# Mutating a minibinder against an archaeal UL30 family ribosomal protein

The surface covered by the binder combines a helical patch of methionine, leucine and isoleucine, bordered by charged side chains, with neighbouring strands and loops. It belongs to a UL30 family ribosomal protein from a Candidatus Aenigmatarchaeota archaeon. All structures and outcomes here were computed, and no affinity was measured.

Target sequence: MELAVLRVRGRVGVREDVERTMRMLGLHTKHALALVPKSSEIVGMIKKSEDYVTWGEAEEKTLEMLKEKGKGNVYRLAPPRGGFKTLKKRWPKGDLGYRGNDINDLIKRML

Starting binder, 85 residues: GSDFLTKEQREEAIVLIQLIKFRAKRTSEETGDPDERRAVIRRSVRLLRRYVKANPARFEQIRDLLKELGADDEIIEIFDEEQGQ

Structure prediction before any mutation:
């Protein structure tokens, strides 16, 4: 089971410890998507950056579409068609944090 | 500095090691290229420098974590090359 973690906010005003956490996950820029294994340690690191990311479980079809974009485990995606609802609230009221399988619909809008 | 990783540093090292293994596996599956695998491991292993800091005790602690978390011989070899003195 792989998790998809999408960075939705840029570098301005980010605390150093949070920016470091995102760098460890490979999330260097806004709209970067990282595929990571599901482990309690990795989920803990994602949660440290939850005000700057949204995440969930990657479906096999999503993984196949991402392979067409490039190789490795980090992908630079386009801005989502239809935009974000708000980057100031957690899913489902906004776009931040854990969204489960709904991450796959968001990724499709950014391909 | 201290000869011992903090709890937070150990947790961060565990995450990085899991990511090293994951990235190496994906690169092998996608390319089948041993040189690409070694390059991705080397790049990822260098992220551990922050925790080793050329300190022999920290080097051994992270090397033990690599073994404990099931890193293969190639990953450990590259870690030794990049972080050993």
């Amino acid at each position: 089971m792989e998790l998809a973690v999408l960075r939705v906010r840029g570098r301005v005003g980010v605390r150093e410890d949070v920016e470091r956490t995102m760098r460890m996950l490979g999330l260097h820029t806004k709209h970067a998507l990282a595929l990571v294994p599901k482990s309690s340690e990795i989920v803990g690191m994602i949660k440290k950056s939850e005000d700057y990311v949204t995440w969930g479980e990657a479906e096999e079809k999503t993984l196949e579409m991402l392979k067409e974009k490039g190789k490795g485990n980090v992908y630079r995606l386009a801005p989502p068609r239809g935009g974000f609802k708000t980057l100031k609230k957690r899913w489902p009221k906004g776009d931040l944090g854990y969204r489960g399988n709904d991450i796959n619909d968001l990724i499709k809008r950014m391909l | 500095g201290s000869d011992f990783l903090t709890k937070e540093q150990r947790e961060e090292a565990i995450v990085l090691i899991q990511l090293i293994k994951f990235r190496a596996k994906r690169t092998s599956e996608e390319t089948g290229d041993p040189d690409e695998r070694r390059a991705v491991i080397r790049r990822s292993v260098r992220l551990l420098r922050r925790y080793v800091k050329a300190n022999p005790a920290r080097f051994e602690q992270i090397r033990d974590l690599l073994k404990e978390l099931g890193a293969d011989d190639e990953i450990i070899e590259i870690f030794d090359e990049e972080q050993g003195q």

The binder lay across this surface mainly through its first helix. Each candidate was made from, and compared with, the best design so far.

## 1. F22H, L47F, A57E and Q83M

F22, in the binder's first helix, rested against target E2, L35, V36, P37 and N73. L47 in the second helix, A57 in a loop and Q83 in the fourth helix had no lasting target contact.

Predicted affinity rose, and all four mutations were carried forward. H22 hydrogen-bonded to target E2 while staying against V36 and P37, and F47 reached target R23 and M24. Histidine plausibly suits a site that is part acidic and part nonpolar, while phenylalanine extends the covered surface, but neither was tested alone. E57 and M83 stayed off the interface.

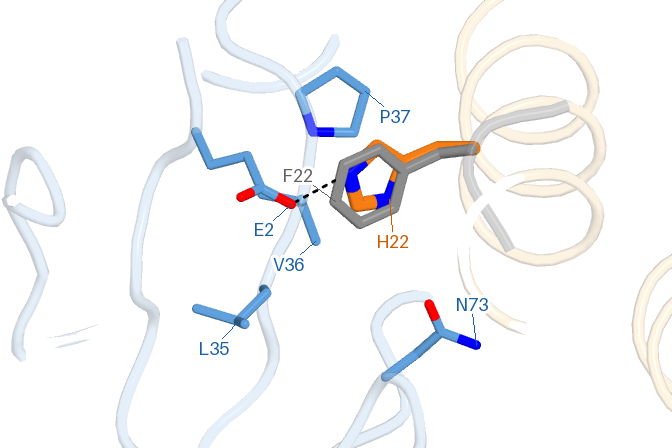
F22H beside target E2, L35, V36, P37 and N73, with the old side chain gray, the new one orange and target residues blue. Here and below, any dashes link polar atoms that lie close in one sampled model; the description keeps to bonds found in a majority of the models.

## 2. V15S and E30D

Both mutations lay in the first helix. V15 touched target E41, I42 and M45, while E30 met target K71 and the G72 backbone.

Predicted affinity was essentially unchanged, and the pair was not kept. S15 lost target I42 but hydrogen-bonded to the E41 backbone, possibly an even trade. D30 preserved the loop contacts.

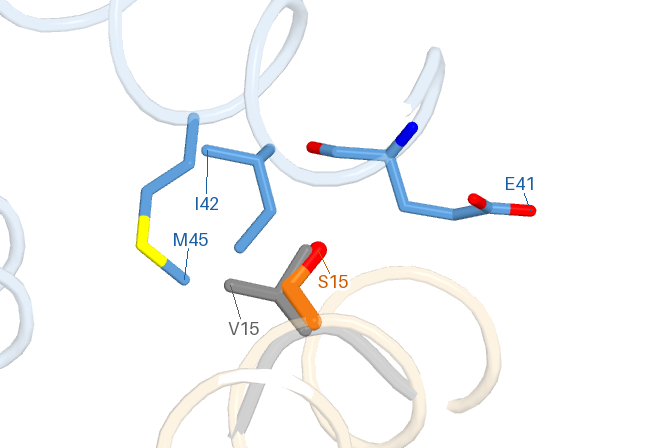
V15S with target E41, I42 and M45.

## 3. E30Q and S44T

Binder E30 hydrogen-bonded to target K71 and G72, whereas S44 in the second helix had no steady partner.

The pair was predicted to boost binding and was adopted. Q30 kept the bond to the target G72 backbone and lay against both K71 and G72; T44 made no contact. A neutral amide may suit a backbone-lined site better than a carboxylate, although T44 could also have contributed.

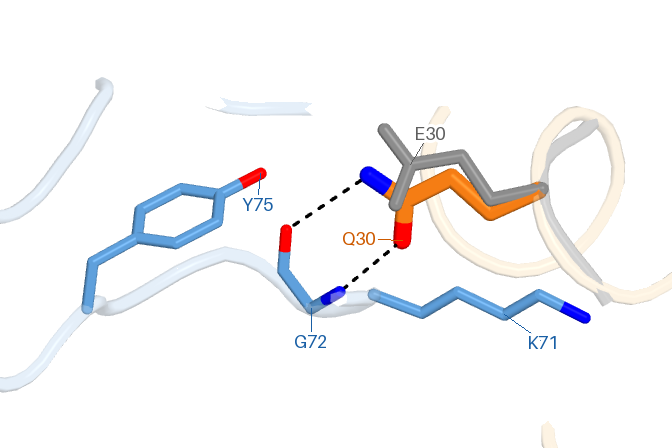
E30Q with target K71, G72 and Y75.

## 4. E12G and Y51F

E12, in the first helix, formed a salt bridge with target R20 and covered M24 and M45. Y51, in the second helix, only grazed target R20.

Predicted affinity fell sharply, and the candidate was dropped. G12 hardly reached the target methionines, and F51 had no steady contact. Glycine removes both charge and bulk and tends to destabilize helices, making it the likelier cause.

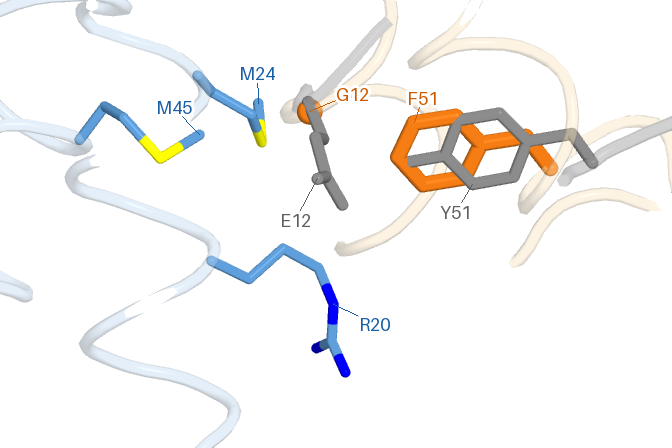
E12G and Y51F with target R20, M24 and M45.

## 5. Q18R, L19Q, R26E and R50K

In the first helix, Q18 hydrogen-bonded to target S39 and E41, and L19 sat against V36 and I42. Binder R26 paired with target E2 and bonded to G72, N73 and Y75. Binder R50, in the second helix, lay against the like-charged target R20.

Predicted affinity dropped steeply, and the candidate was discarded. No reliable binding arrangement emerged. Placing an acid opposite target E2 and a polar group on a hydrophobic patch could each have been damaging.

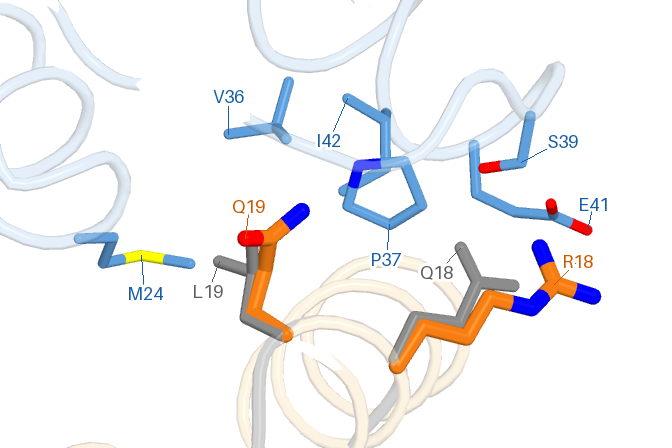
L19Q and Q18R, laid onto the earlier design's pose, with target M24, V36, P37, S39, E41 and I42.

## 6. T6S and D33S

Both residues sat in binder loops without lasting target contacts.

Predicted affinity held level, so neither mutation was retained. The serines also stayed clear of the target. Binder E12 left target M24 and switched its salt bridge from R20 to K48, suggesting that either basic partner could serve.

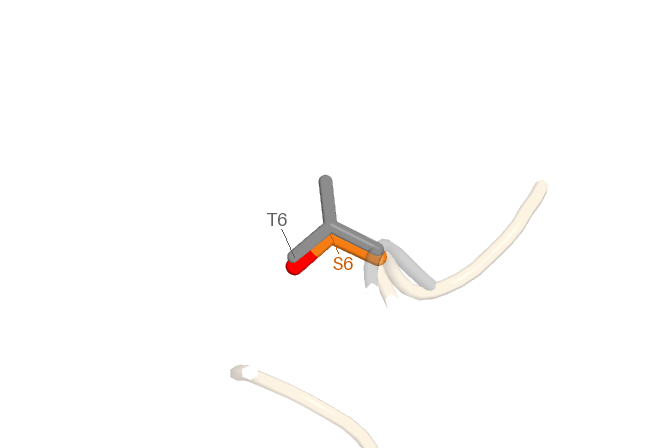
T6S, with no target residue close enough to be drawn.

## 7. E12I, L19A, H22D and F47P

Binder E12 paired with target R20, L19 touched V36 and I42, H22 bonded to E2, and F47 covered target R23 and M24.

This combination was predicted to diminish binding greatly and was set aside. The complex could not be modelled with confidence. Possible causes included a lost salt bridge, reduced hydrophobic contact, an aspartate facing target E2 and a proline within the binder's second helix.

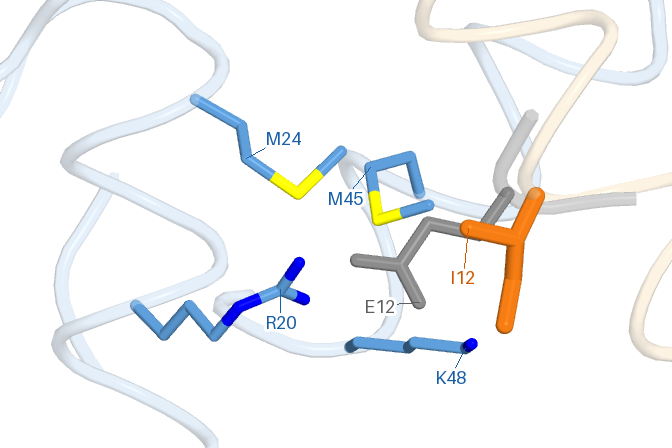
E12I, laid onto the earlier design's pose, with target R20, M24, M45 and K48.

## 8. S28T and G84A

Neither S28 in the first helix nor G84 near the binder's C-terminus engaged the target.

There was no appreciable change in predicted affinity, and the best design so far stood. The replacements formed no contacts either, consistent with conservative changes outside the interface.

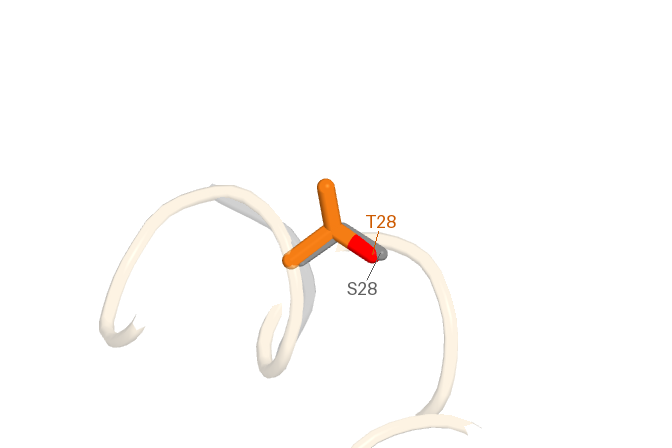
S28T, with no target residue near enough to be shown.

## 9. E12K, R23N, R26S and R50Y

Binder E12 and R50 both met target R20. Binder R23, in the first helix, hydrogen-bonded to the backbone of target M24 and L25, while binder R26 linked E2, G72, N73 and Y75.

A large fall in predicted affinity ruled the candidate out. Its placement on the target was uncertain. Asparagine and serine probably lacked the reach of the arginines, and K12 would have brought positive charge near target R20 and K48.

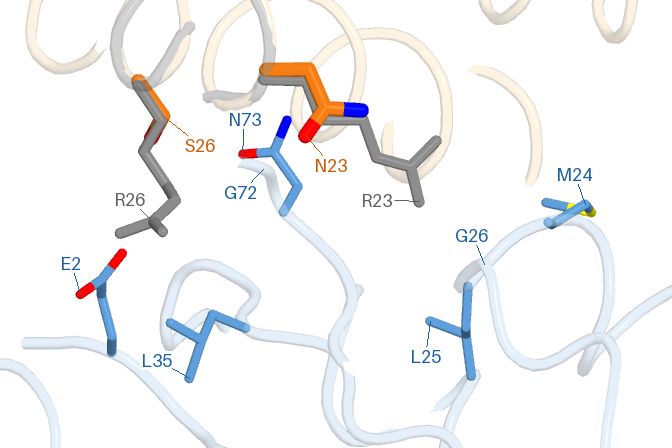
R23N and R26S, laid onto the earlier design's pose, with target E2, M24, L25, G26, L35, G72 and N73.

## 10. E12Y and I14H

Binder E12 bridged to target R20 beside M24 and M45, and I14, in the same helix, leaned on target E41.

Predicted affinity fell, and the pair was rejected. Y12 still covered the methionines but could not form a salt bridge. H14 hydrogen-bonded to target E41, while binder Q18 lost its bond to that residue. The new bond apparently did not offset the losses.

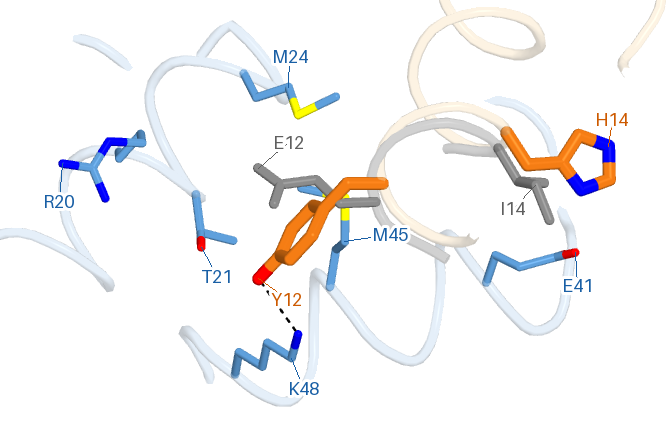
E12Y and I14H with target R20, T21, M24, E41, M45 and K48.

## 11. Q18Y and L19M

Binder Q18 bonded to target S39 and E41, and its neighbour L19 nestled against target V36 and I42.

These mutations were predicted to diminish binding severely and were not kept. Y18 touched target S39 and I42 without hydrogen bonding, and M19 shifted from I42 toward L25. Binder R23 lost its bonds to the target M24 and L25 backbone, suggesting that the new side chains disturbed the seating of the helix.

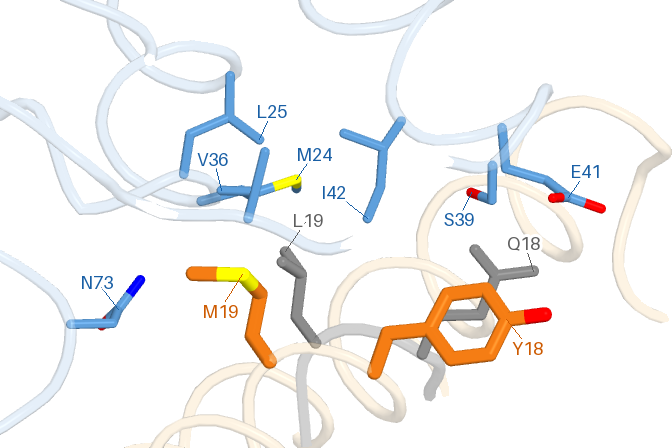
L19M and Q18Y with target M24, L25, V36, S39, E41, I42 and N73.

## 12. L19M and F47K

Binder L19 contacted target V36 and I42, while F47 lay over target R23 and M24.

Predicted affinity fell a long way, leaving the best design so far in place. K47 merely brushed the like-charged target R23. M19 again moved toward target L25, and binder R23 again lost its backbone bonds. The repetition implicated methionine at position 19, though it never appeared alone.

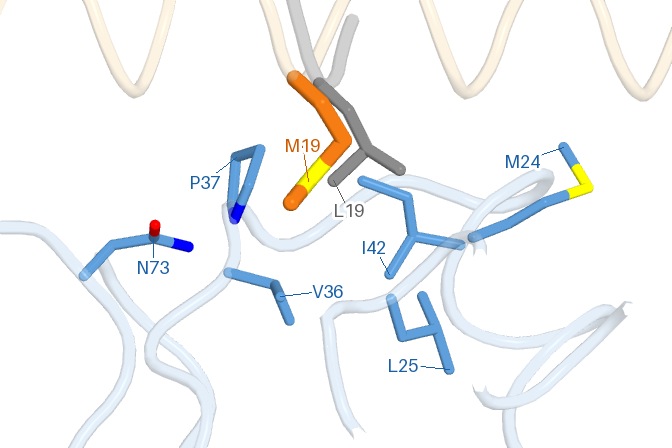
L19M with target M24, L25, V36, P37, I42 and N73.

## 13. F47V and Y51W

In the second helix, F47 covered target R23 and M24, and Y51 skimmed target R20.

The pair lowered predicted affinity and was dropped. V47 no longer reached the target, and W51 remained marginal. Binder R23 also lost its bond to the target M24 backbone. Valine was probably too short to replace the aromatic ring.

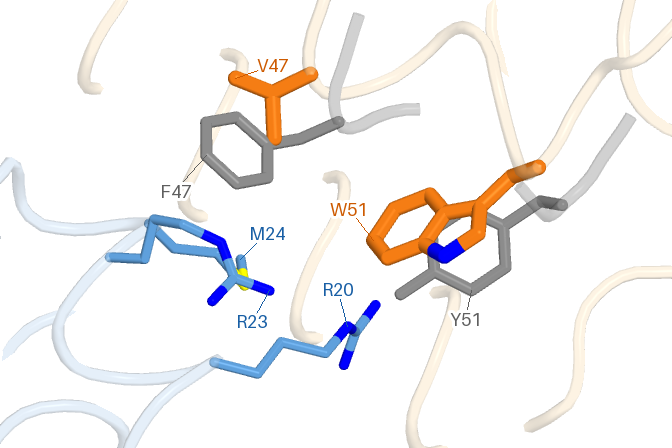
F47V and Y51W with target R20, R23 and M24.

## 14. I20A and K25A

Both residues lay in the binder's first helix, and neither had a steady target contact.

Predicted affinity rose, and this candidate became the best design so far. The alanines made no contacts, and binder T27 lost a hydrogen bond to target N73, so the contacts did not explain the gain. Alanine's preference for helices may have helped.

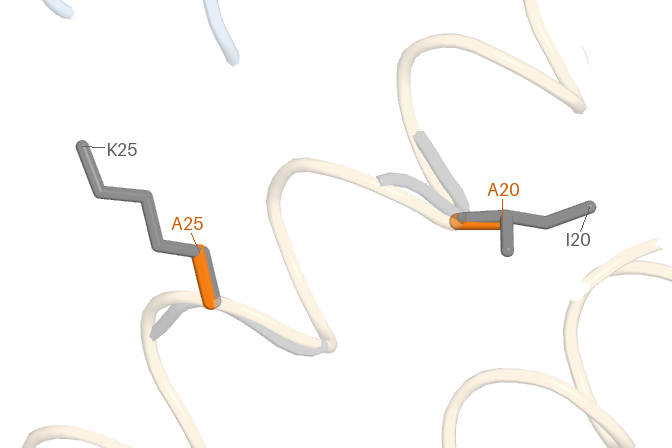
I20A and K25A, with no target residue close enough to be drawn.

## 15. V15A and Q18V

Binder V15 touched target E41, I42 and M45, and Q18 hydrogen-bonded to target S39 and E41.

Predicted affinity stayed about the same, and the mutations were not adopted. A15 lost target I42, while V18 gave up the hydrogen bonds and settled against P37 and I42. The new nonpolar contact may have compensated for both losses.

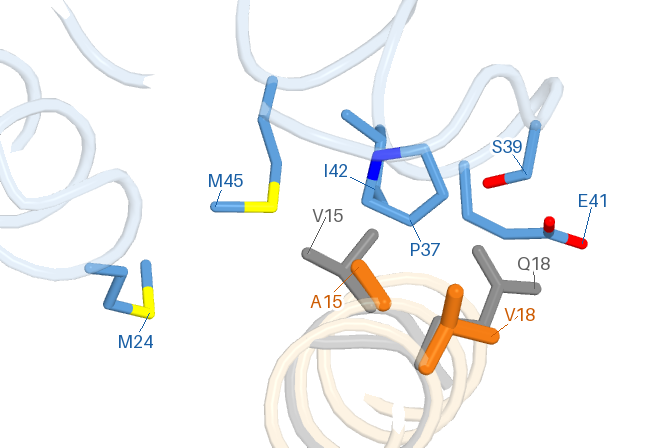
V15A and Q18V with target M24, P37, S39, E41, I42 and M45.

## 16. E12Y and I14N

Binder E12 engaged target R20, M24 and M45, while I14 rested on target E41.

This pair was predicted to diminish binding and was rejected. Y12 retained only target M24, and N14 stayed against E41. As in candidate 10, the missing salt bridge was a plausible cause, but both candidates also replaced I14.

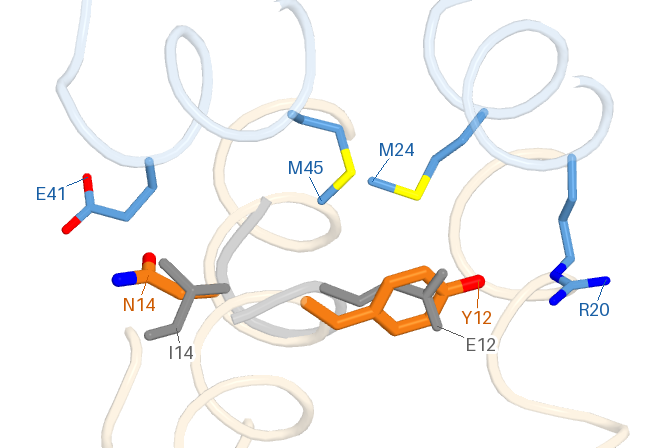
E12Y and I14N with target R20, M24, E41 and M45.

## The resulting design

Candidate 14 was the best overall, with a confidently modelled interface and far higher predicted affinity than the start. It carried I20A, F22H, K25A, E30Q, S44T, L47F, A57E and Q83M.

Final sequence: GSDFLTKEQREEAIVLIQLAKHRAARTSEQTGDPDERRAVIRRTVRFLRRYVKANPERFEQIRDLLKELGADDEIIEIFDEEMGQ

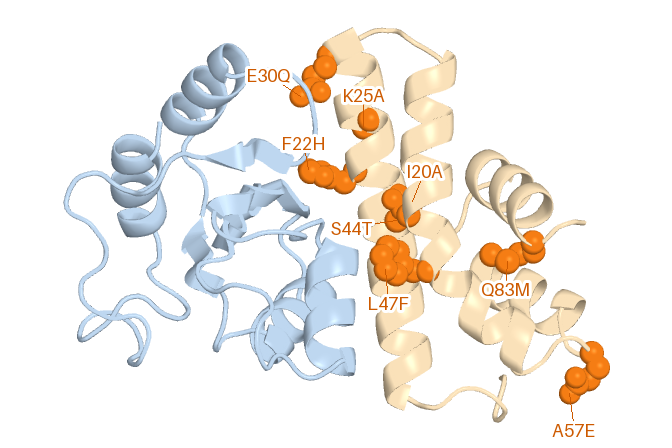
The final complex, with the target pale blue, the binder pale orange and side chains that differ from the start as orange spheres.

## What the predictions favor

Because mutations always came in groups, these preferences are inferences. The predictions favor a binder helix with leucine at position 19 against target V36 and I42, and an acid at 12 within reach of target R20 or K48. They favor arginine at binder position 23 for the target M24 and L25 backbone, and at 26 for target E2, G72, N73 and Y75. The best design also placed histidine at 22 by target E2, glutamine at 30 along target K71 and G72, and phenylalanine at 47 over target R23 and M24.

Binder position 15 tolerated smaller residues, and 18 accepted valine alongside alanine at 15. The predictions argue against removing the acid at 12, replacing L19 even with methionine, shortening the arginines at 23 and 26, putting acids opposite target E2, or giving up the ring at 47.